# Tuning a nanobody against a fungal chromo domain protein

The target is a chromo domain-containing protein from the fungus Hirsutella rhossiliensis, possibly just one domain of it. Its site spans strands, loops and helices, mixing aromatic side chains with acidic and other polar ones.

Target sequence: MQGEKLWAIEAILDSKRTKQKGFQYHILWRGFDLEQATWEPLQNVVNAHIAIRDFEKHSKNKPRPTKQEVQNARLQAQQDVEESEAME

Starting nanobody: QVQLQESGGGLVQPGGSLRLSCAASGRIRDSDYLSWFRQAPGKEREFVAVAGWASDMKFYADSVQGRFTVSRDDAKNTVYLQMNSLKPEDTAVYYCAIERGGGYRIRPDYWGQGTQVTVSA

Predicted structure:
């Protein structure tokens, strides 16, 4: 695909919650080195169900998003998709 | 919807510098990634750089690493591409794009119109 770069999640490496940015996952991108992993807001990765399941299985003592945080992230992601698809 | 307008292109000598701007009209979300692409005549559009809005992502194509820098001004809803040590092979139309959407893939959803950069003696 010309002019496109695909950013696929390889794995979730870590999680944190901070006062300034809320809940974030540390994301390893497919084809990138560990040093290039980035901290992503929950909304960007909330639907990466397999990666989330795998992280939670192997990282029992790390923060998890609350049900409200997940719901808010999914609602915002749905609104973004609907706005993007509403081309009139 | 978001509209994007690039500016700051022009003619510059090899070794020179330009700063491109990408102004967005409409809301940029925390989930958005702002990226730069370029297309030279007769070639495919290629990735140049990406910066996340809330994400700390900042990646560059190998061909521009160390010479180009992305930055932003949140108050102006604007992203910049600082291009230093320009070479003739940097000659292209430069496009900004917003990559929006949830999940594990990020693809450009909105494109600007482009701004021409010409690097020539």
């Amino acid at each position: 695909m010309q002019g496109e770069k695909l950013w696929a999640i390889e794995a979730i490496l870590d999680s944190k919650r901070t006062k300034q940015k809320g809940f974030q996952y540390h994301i390893l991108w497919r084809g990138f080195d560990l040093e290039q992993a980035t901290w992503e807001p929950l909304q960007n990765v909330v639907n990466a169900h397999i990666a989330i399941r795998d992280f939670e299985k192997h990282s029992k003592n790390k923060p998890r998003p609350t049900k409200q945080e997940v719901q808010n992230a999914r609602l915002q992601a749905q609104q973004d998709v609907e706005e993007s698809e509403a081309m009139e | 919807q978001v509209q994007l307008q690039e500016s700051g292109g022009g003619l510059v000598q090899p070794g020179g510098s330009l700063r491109l701007s990408c102004a967005a009209s409409g809301r940029i979300r925390d989930s958005d990634y702002l990226s730069w692409f370029r297309q030279a005549p007769g070639k495919e559009r290629e990735f140049v750089a990406v910066a996340g809005w809330a994400s700390d992502m900042k990646f560059y194509a190998d061909s521009v690493q160390g010479r180009f820098t992305v930055s932003r001004d949140d108050a102006k809803n604007t992203v910049y591409l600082q291009m230093n040590s320009l070479k003739p092979e940097d000659t292209a139309v430069y496009y900004c794009a917003i990559e929006r959407g949830g999940g594990y893939r990020i693809r450009p959803d909105y494109w600007g119109q482009g701004t021409q950069v010409t690097v020539s003696a």

Numbering runs sequentially along each chain, without an antibody scheme. Residues belong to the nanobody unless marked as the target's, and CDR1, CDR2 and CDR3 are its binding loops. All structures and binding effects here are computed and would need experimental confirmation.

Each mutant is built on the running best, initially the starting nanobody, and replaces it only by improving on it.

## R107L

If the running best acquires R107L, which way does binding move?

Prediction: Sharply downward. R107 in CDR3 packs against target E4 and forms a salt bridge with it. Leucine cannot pair with that charge, and the mutant has no reliable modelled pose.

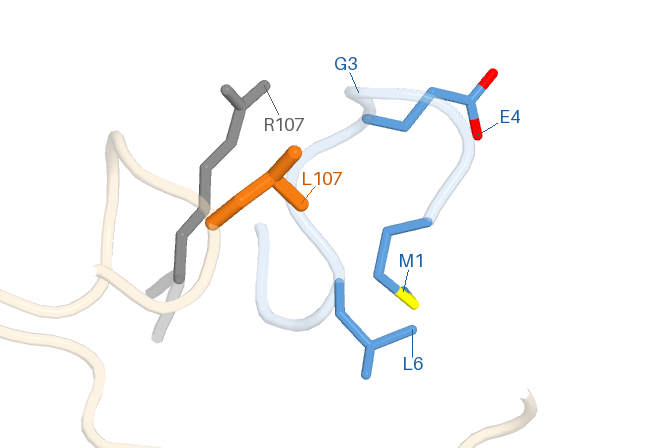
R107L near target E4 and L6, with the old side chain gray, the new one orange and target residues blue. In every panel, a dashed line is a polar contact in that particular model; the description keeps to bonds found in a majority of the models.

## R29E/R105L

Is R29E/R105L worse at binding than the running best?

Prediction: Yes, far worse, with no trustworthy placement. R29 in CDR1 forms salt bridges with target D80 and E83, which would probably repel glutamate. R105 in CDR3 also rests against target L6, so either change could contribute.

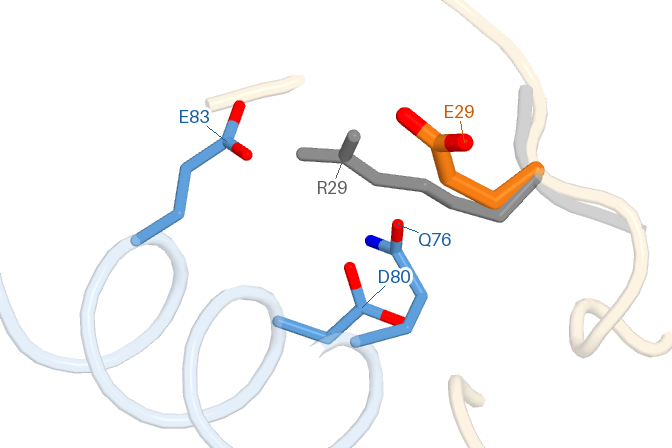
R29E, overlaid on the earlier pose, near target D80 and E83.

## Y33T/G102I

Does Y33T/G102I cost us any binding?

Prediction: Yes, a great deal, and the pose becomes uncertain. Y33 in CDR1 hydrogen-bonds to target E40 and N44, probably beyond threonine's reach. G102 in CDR3 grazes target Q43 and N44, where isoleucine may not fit.

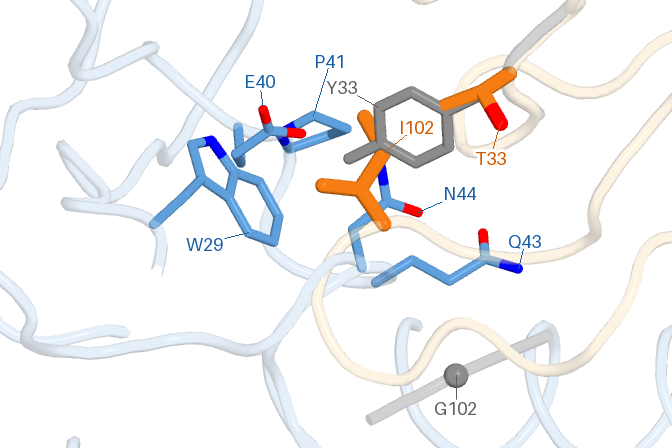
Y33T/G102I, overlaid on the earlier pose, near target E40, Q43 and N44.

## S31P/Y104F

Up, down or flat: binding after S31P/Y104F?

Prediction: Far down, without a dependable pose. S31 in CDR1 hydrogen-bonds to target Q43, D80 and N44. Proline lacks its hydroxyl and backbone NH, a plausible cause, though Y104, lying against target I9, loses a hydroxyl too.

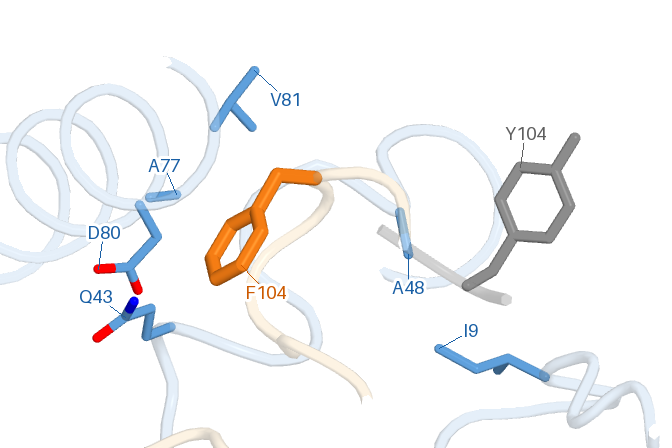
Y104F, overlaid on the earlier pose, near target I9, Q43 and D80.

## S55A/R100S

Gain, loss or no change from S55A/R100S?

Prediction: Loss. In CDR2, A55 trades serine's hydrogen bond to target E40 for packing on target P41. In CDR3, S100 gives up arginine's contact with target D80. New contacts nearby, including a salt bridge from D56 to target K21, apparently fail to compensate.

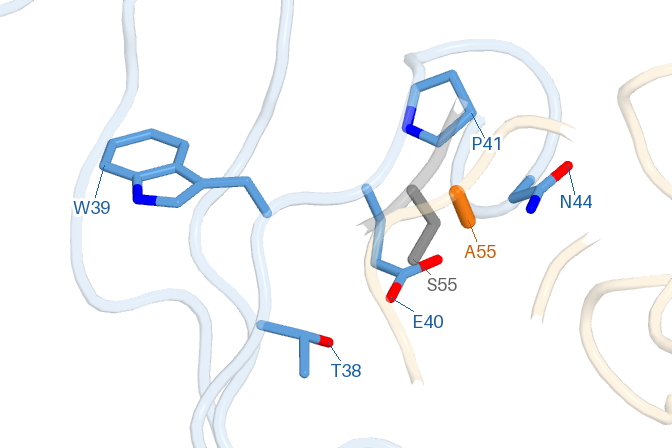
S55A near target E40 and P41.

## R107F

Suppose the running best takes on R107F: where does binding go?

Prediction: Downward. Phenylalanine loses the salt bridge to target E4 and finds no lasting contact of its own. Like leucine, it seems a poor match for these polar surroundings.

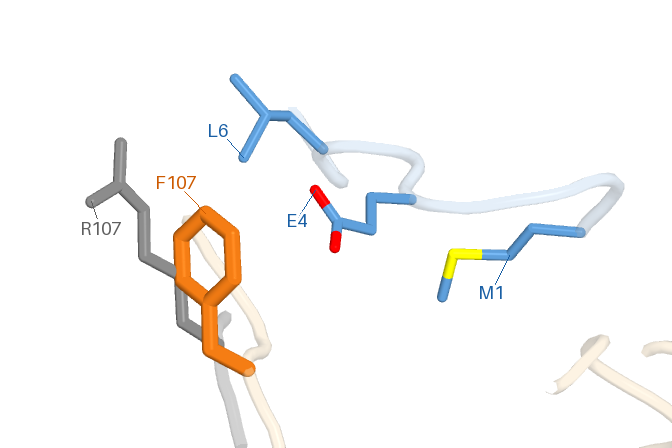
R107F near target E4 and L6.

## D109S

Does D109S bind worse than the running best?

Prediction: No, it binds better, and becomes the running best. D109 in CDR3 only brushes target S84. Serine brushes target S84 and M87, while neighbouring Y110 gains a hydrogen bond to target E83. Removing a negative charge probably eases the approach to this acidic helix.

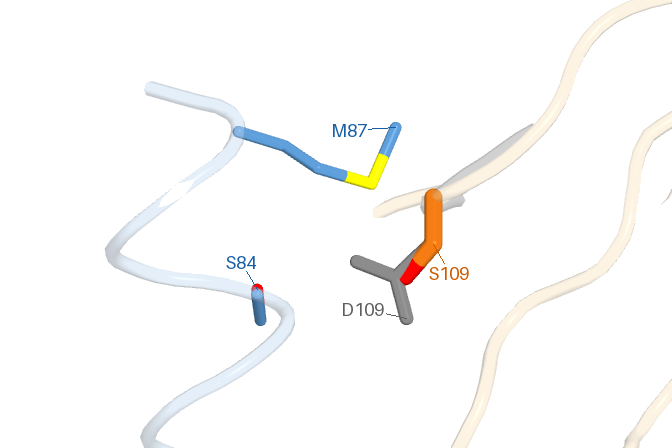
D109S near target S84 and M87, with the old binder overlaid on the new pose.

## V50F/G101S

Is any binding sacrificed with V50F/G101S?

Prediction: Yes, much of it, and no convincing pose emerges. V50 in CDR2 sits against target W7, where phenylalanine may be too large. G101 skims target D80, and serine could restrict the bend of CDR3 there.

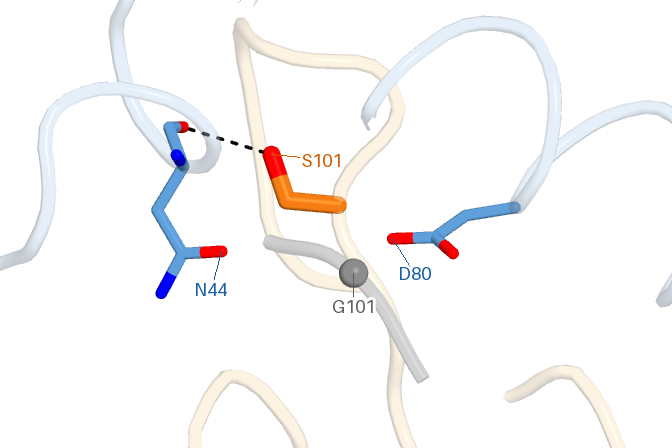
G101S near target N44 and D80.

## D56H/Y110S

After D56H/Y110S, is binding up, down or flat?

Prediction: Down. D56 in CDR2 packs on target T38 and W39 and hydrogen-bonds to the latter's backbone, whereas histidine merely grazes target T38. S110 loses tyrosine's hydrogen bond to target E83 and its packing on target M87. Either loss could matter.

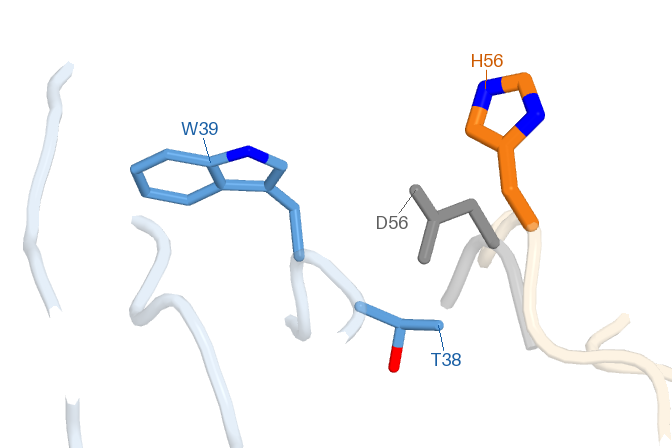
D56H near target T38 and W39.

## F59W/I106N

Does F59W/I106N bring gain, loss or no change?

Prediction: Gain, so both changes carry forward. In CDR2, W59 keeps phenylalanine's packing on target W29 and F32, swaps target W7 for T38, and hydrogen-bonds to the backbone of target Q36. Tryptophan plausibly suits this aromatic patch by offering both a broad ring and an NH. In CDR3, N106 leaves target W7 to brush target K5 and L6. Neither change can take sole credit.

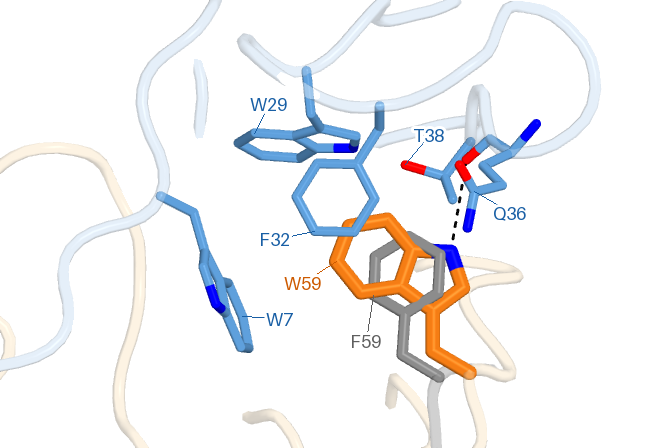
F59W among target W7, W29, F32, Q36 and T38.

## S35Q/Y104K

If we add S35Q/Y104K, which direction does binding take?

Prediction: Upward, making this the running best. Neither old residue has a steady contact at this stage. The longer Q35 in CDR1 reaches target W7, while K104 in CDR3 lightly touches target S84 and E88, perhaps helped by its positive charge. G102 also gains a hydrogen bond to target D80, and R105 one to target N44.

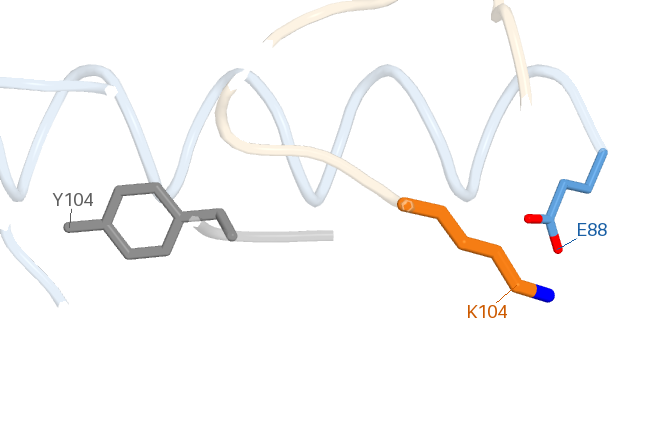
Y104K near target E88, with the old binder overlaid on the new pose.

## A54S/E99G

Is A54S/E99G a weaker binder than the running best?

Prediction: No, they are comparable, and neither change is kept. In CDR2, S54 retains alanine's backbone hydrogen bond to target K21 and its packing on target P41. In CDR3, G99 loses glutamate's contact with target W7, but N106 now packs there, possibly compensating.

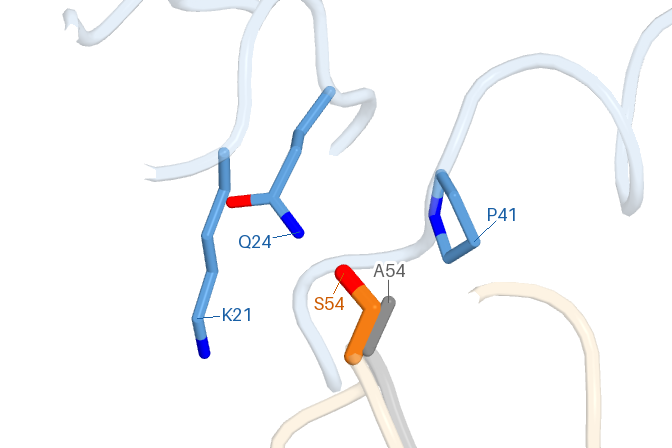
A54S near target K21, Q24 and P41.

## A54N/D56E

Do we pay for A54N/D56E in binding?

Prediction: Yes, binding falls. N54 touches target K21 but loses the hydrogen bond to it and the packing on target P41. E56 keeps aspartate's charge and still touches target W39, yet the hydrogen bonds there disappear. Side-chain length seems to matter along this strand.

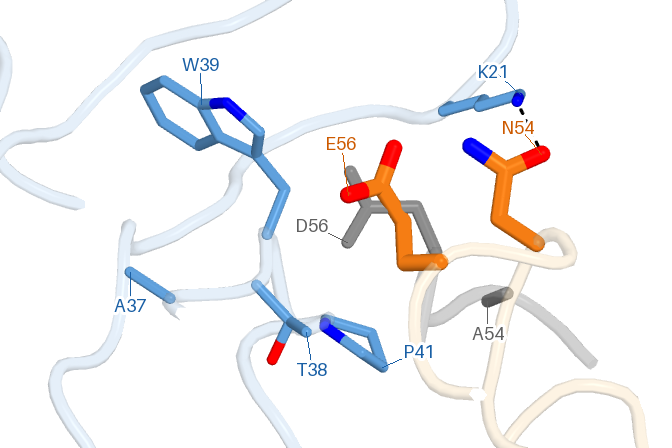
A54N/D56E near target K21, T38, W39 and P41.

## D30Y/S55F

Up, down or flat with D30Y/S55F?

Prediction: Steeply down. D30 in CDR1 scarcely meets target P41. Both new rings pack against that proline, but the hydrogen bond from position 55 to target E40 goes, as do those from S31 to target D80 and A54 to target K21. The added bulk probably disrupts a close polar fit.

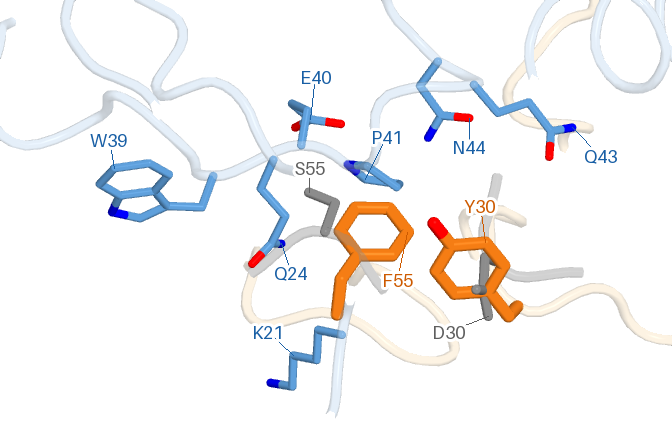
D30Y/S55F near target K21, E40 and P41.

## A54S/R107V

Gain, loss or no change with A54S/R107V?

Prediction: Loss. S54 preserves alanine's contacts. By now R107 has no steady partner, and valine finds none either, so direct contacts do not explain the drop.

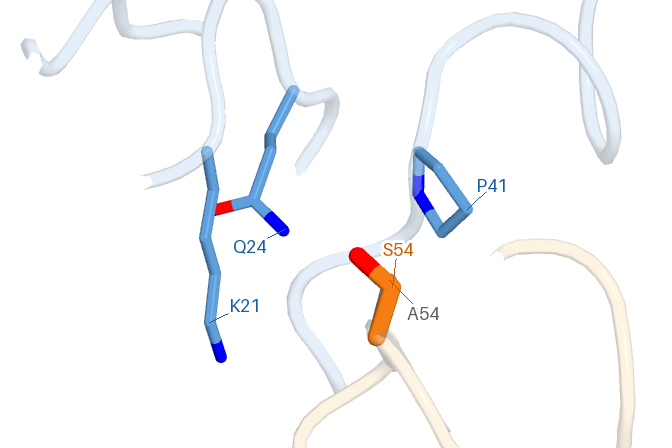
A54S near target K21, Q24 and P41.

## A54S

Where does binding move if the running best acquires only A54S?

Prediction: Probably nowhere, so A54 stays. Serine again keeps the contacts with target K21 and P41. This points to R107V as the cause of the previous loss. Arginine may help through its overall attraction to an acidic target, even without a fixed salt bridge.

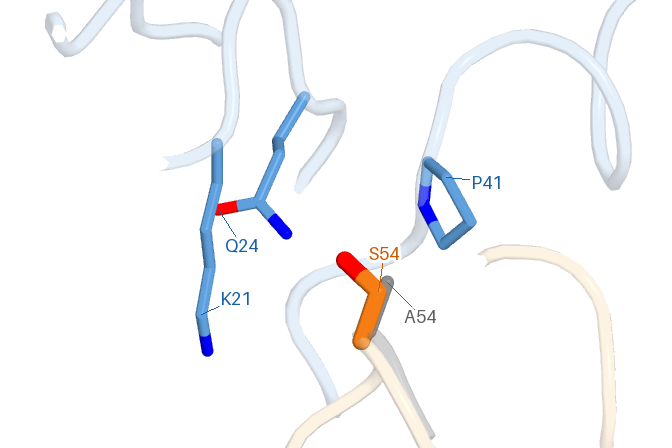
A54S alone, near target K21, Q24 and P41.

## M57F

Does M57F bind less well than the running best?

Prediction: Yes, far less well. M57 in CDR2 nestles against target W7, W29 and T38. Phenylalanine keeps these and adds target F32, but S31, Y33 and A54 each lose an interaction. The rigid ring may displace the loops where flexible methionine adapts.

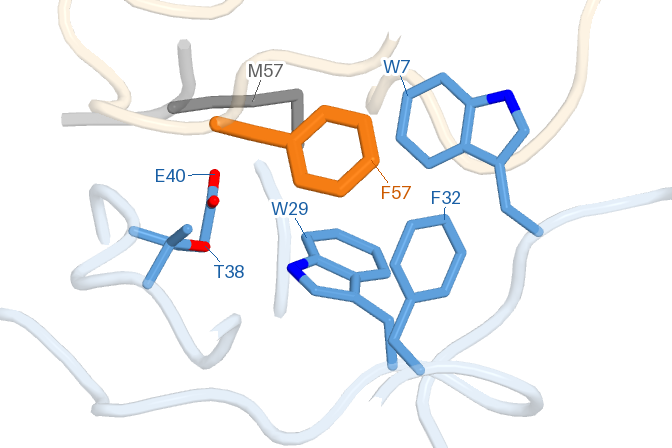
M57F among target W7, W29, F32 and T38.

## S31D/S55N

Does S31D/S55N cost anything in binding?

Prediction: Yes, heavily, and the pose shifts. D31 hydrogen-bonds to target N44 but loses serine's bonds to target Q43 and D80, the latter perhaps through charge repulsion. N55 loses the bond to target E40 and only skims target T38. The salt bridge from R29 to target E83 also breaks.

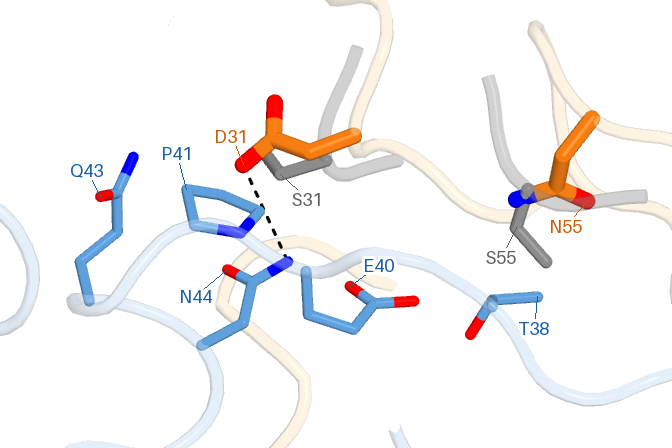
S31D/S55N near target T38, E40, Q43 and N44, with the old binder overlaid on the new pose.

## What this target wants

The overall best carries S35Q/F59W/Y104K/I106N/D109S. It is predicted to bind far better than the starting nanobody, with a confidently modelled interface.

Final sequence: QVQLQESGGGLVQPGGSLRLSCAASGRIRDSDYLQWFRQAPGKEREFVAVAGWASDMKWYADSVQGRFTVSRDDAKNTVYLQMNSLKPEDTAVYYCAIERGGGKRNRPSYWGQGTQVTVSA

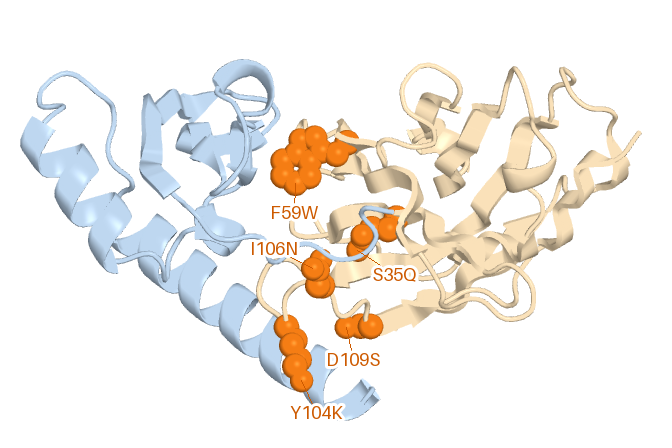
The final complex, with the target pale blue, the nanobody pale orange and changed side chains as orange spheres.

The predictions favor close, uncrowded packing on target W7, W29 and F32, supplied by Q35, V50, flexible M57 and aromatic W59. N106 adds hydrogen bonds to target K5 and W7 in the final model.

Around target T38 through N44, they favor compact residues: serine at 31 and 55, aspartate at 56, and alanine or serine at 54. The longer Y33 reaches target E40 and N44.

Facing the acidic helix, they favor positive or neutral polar side chains. R29 and R100 form salt bridges with target E83, R29 also pairs with target D80, and S109 and Y110 add hydrogen bonds. Several of these preferences rest on paired changes, so individual contributions remain uncertain.

The predictions argue against negative charge near that helix, hydrophobic replacements for R107, and bulky rings at 57 or, less certainly, 50 and 55, where extra packing may come at the expense of the surrounding fit.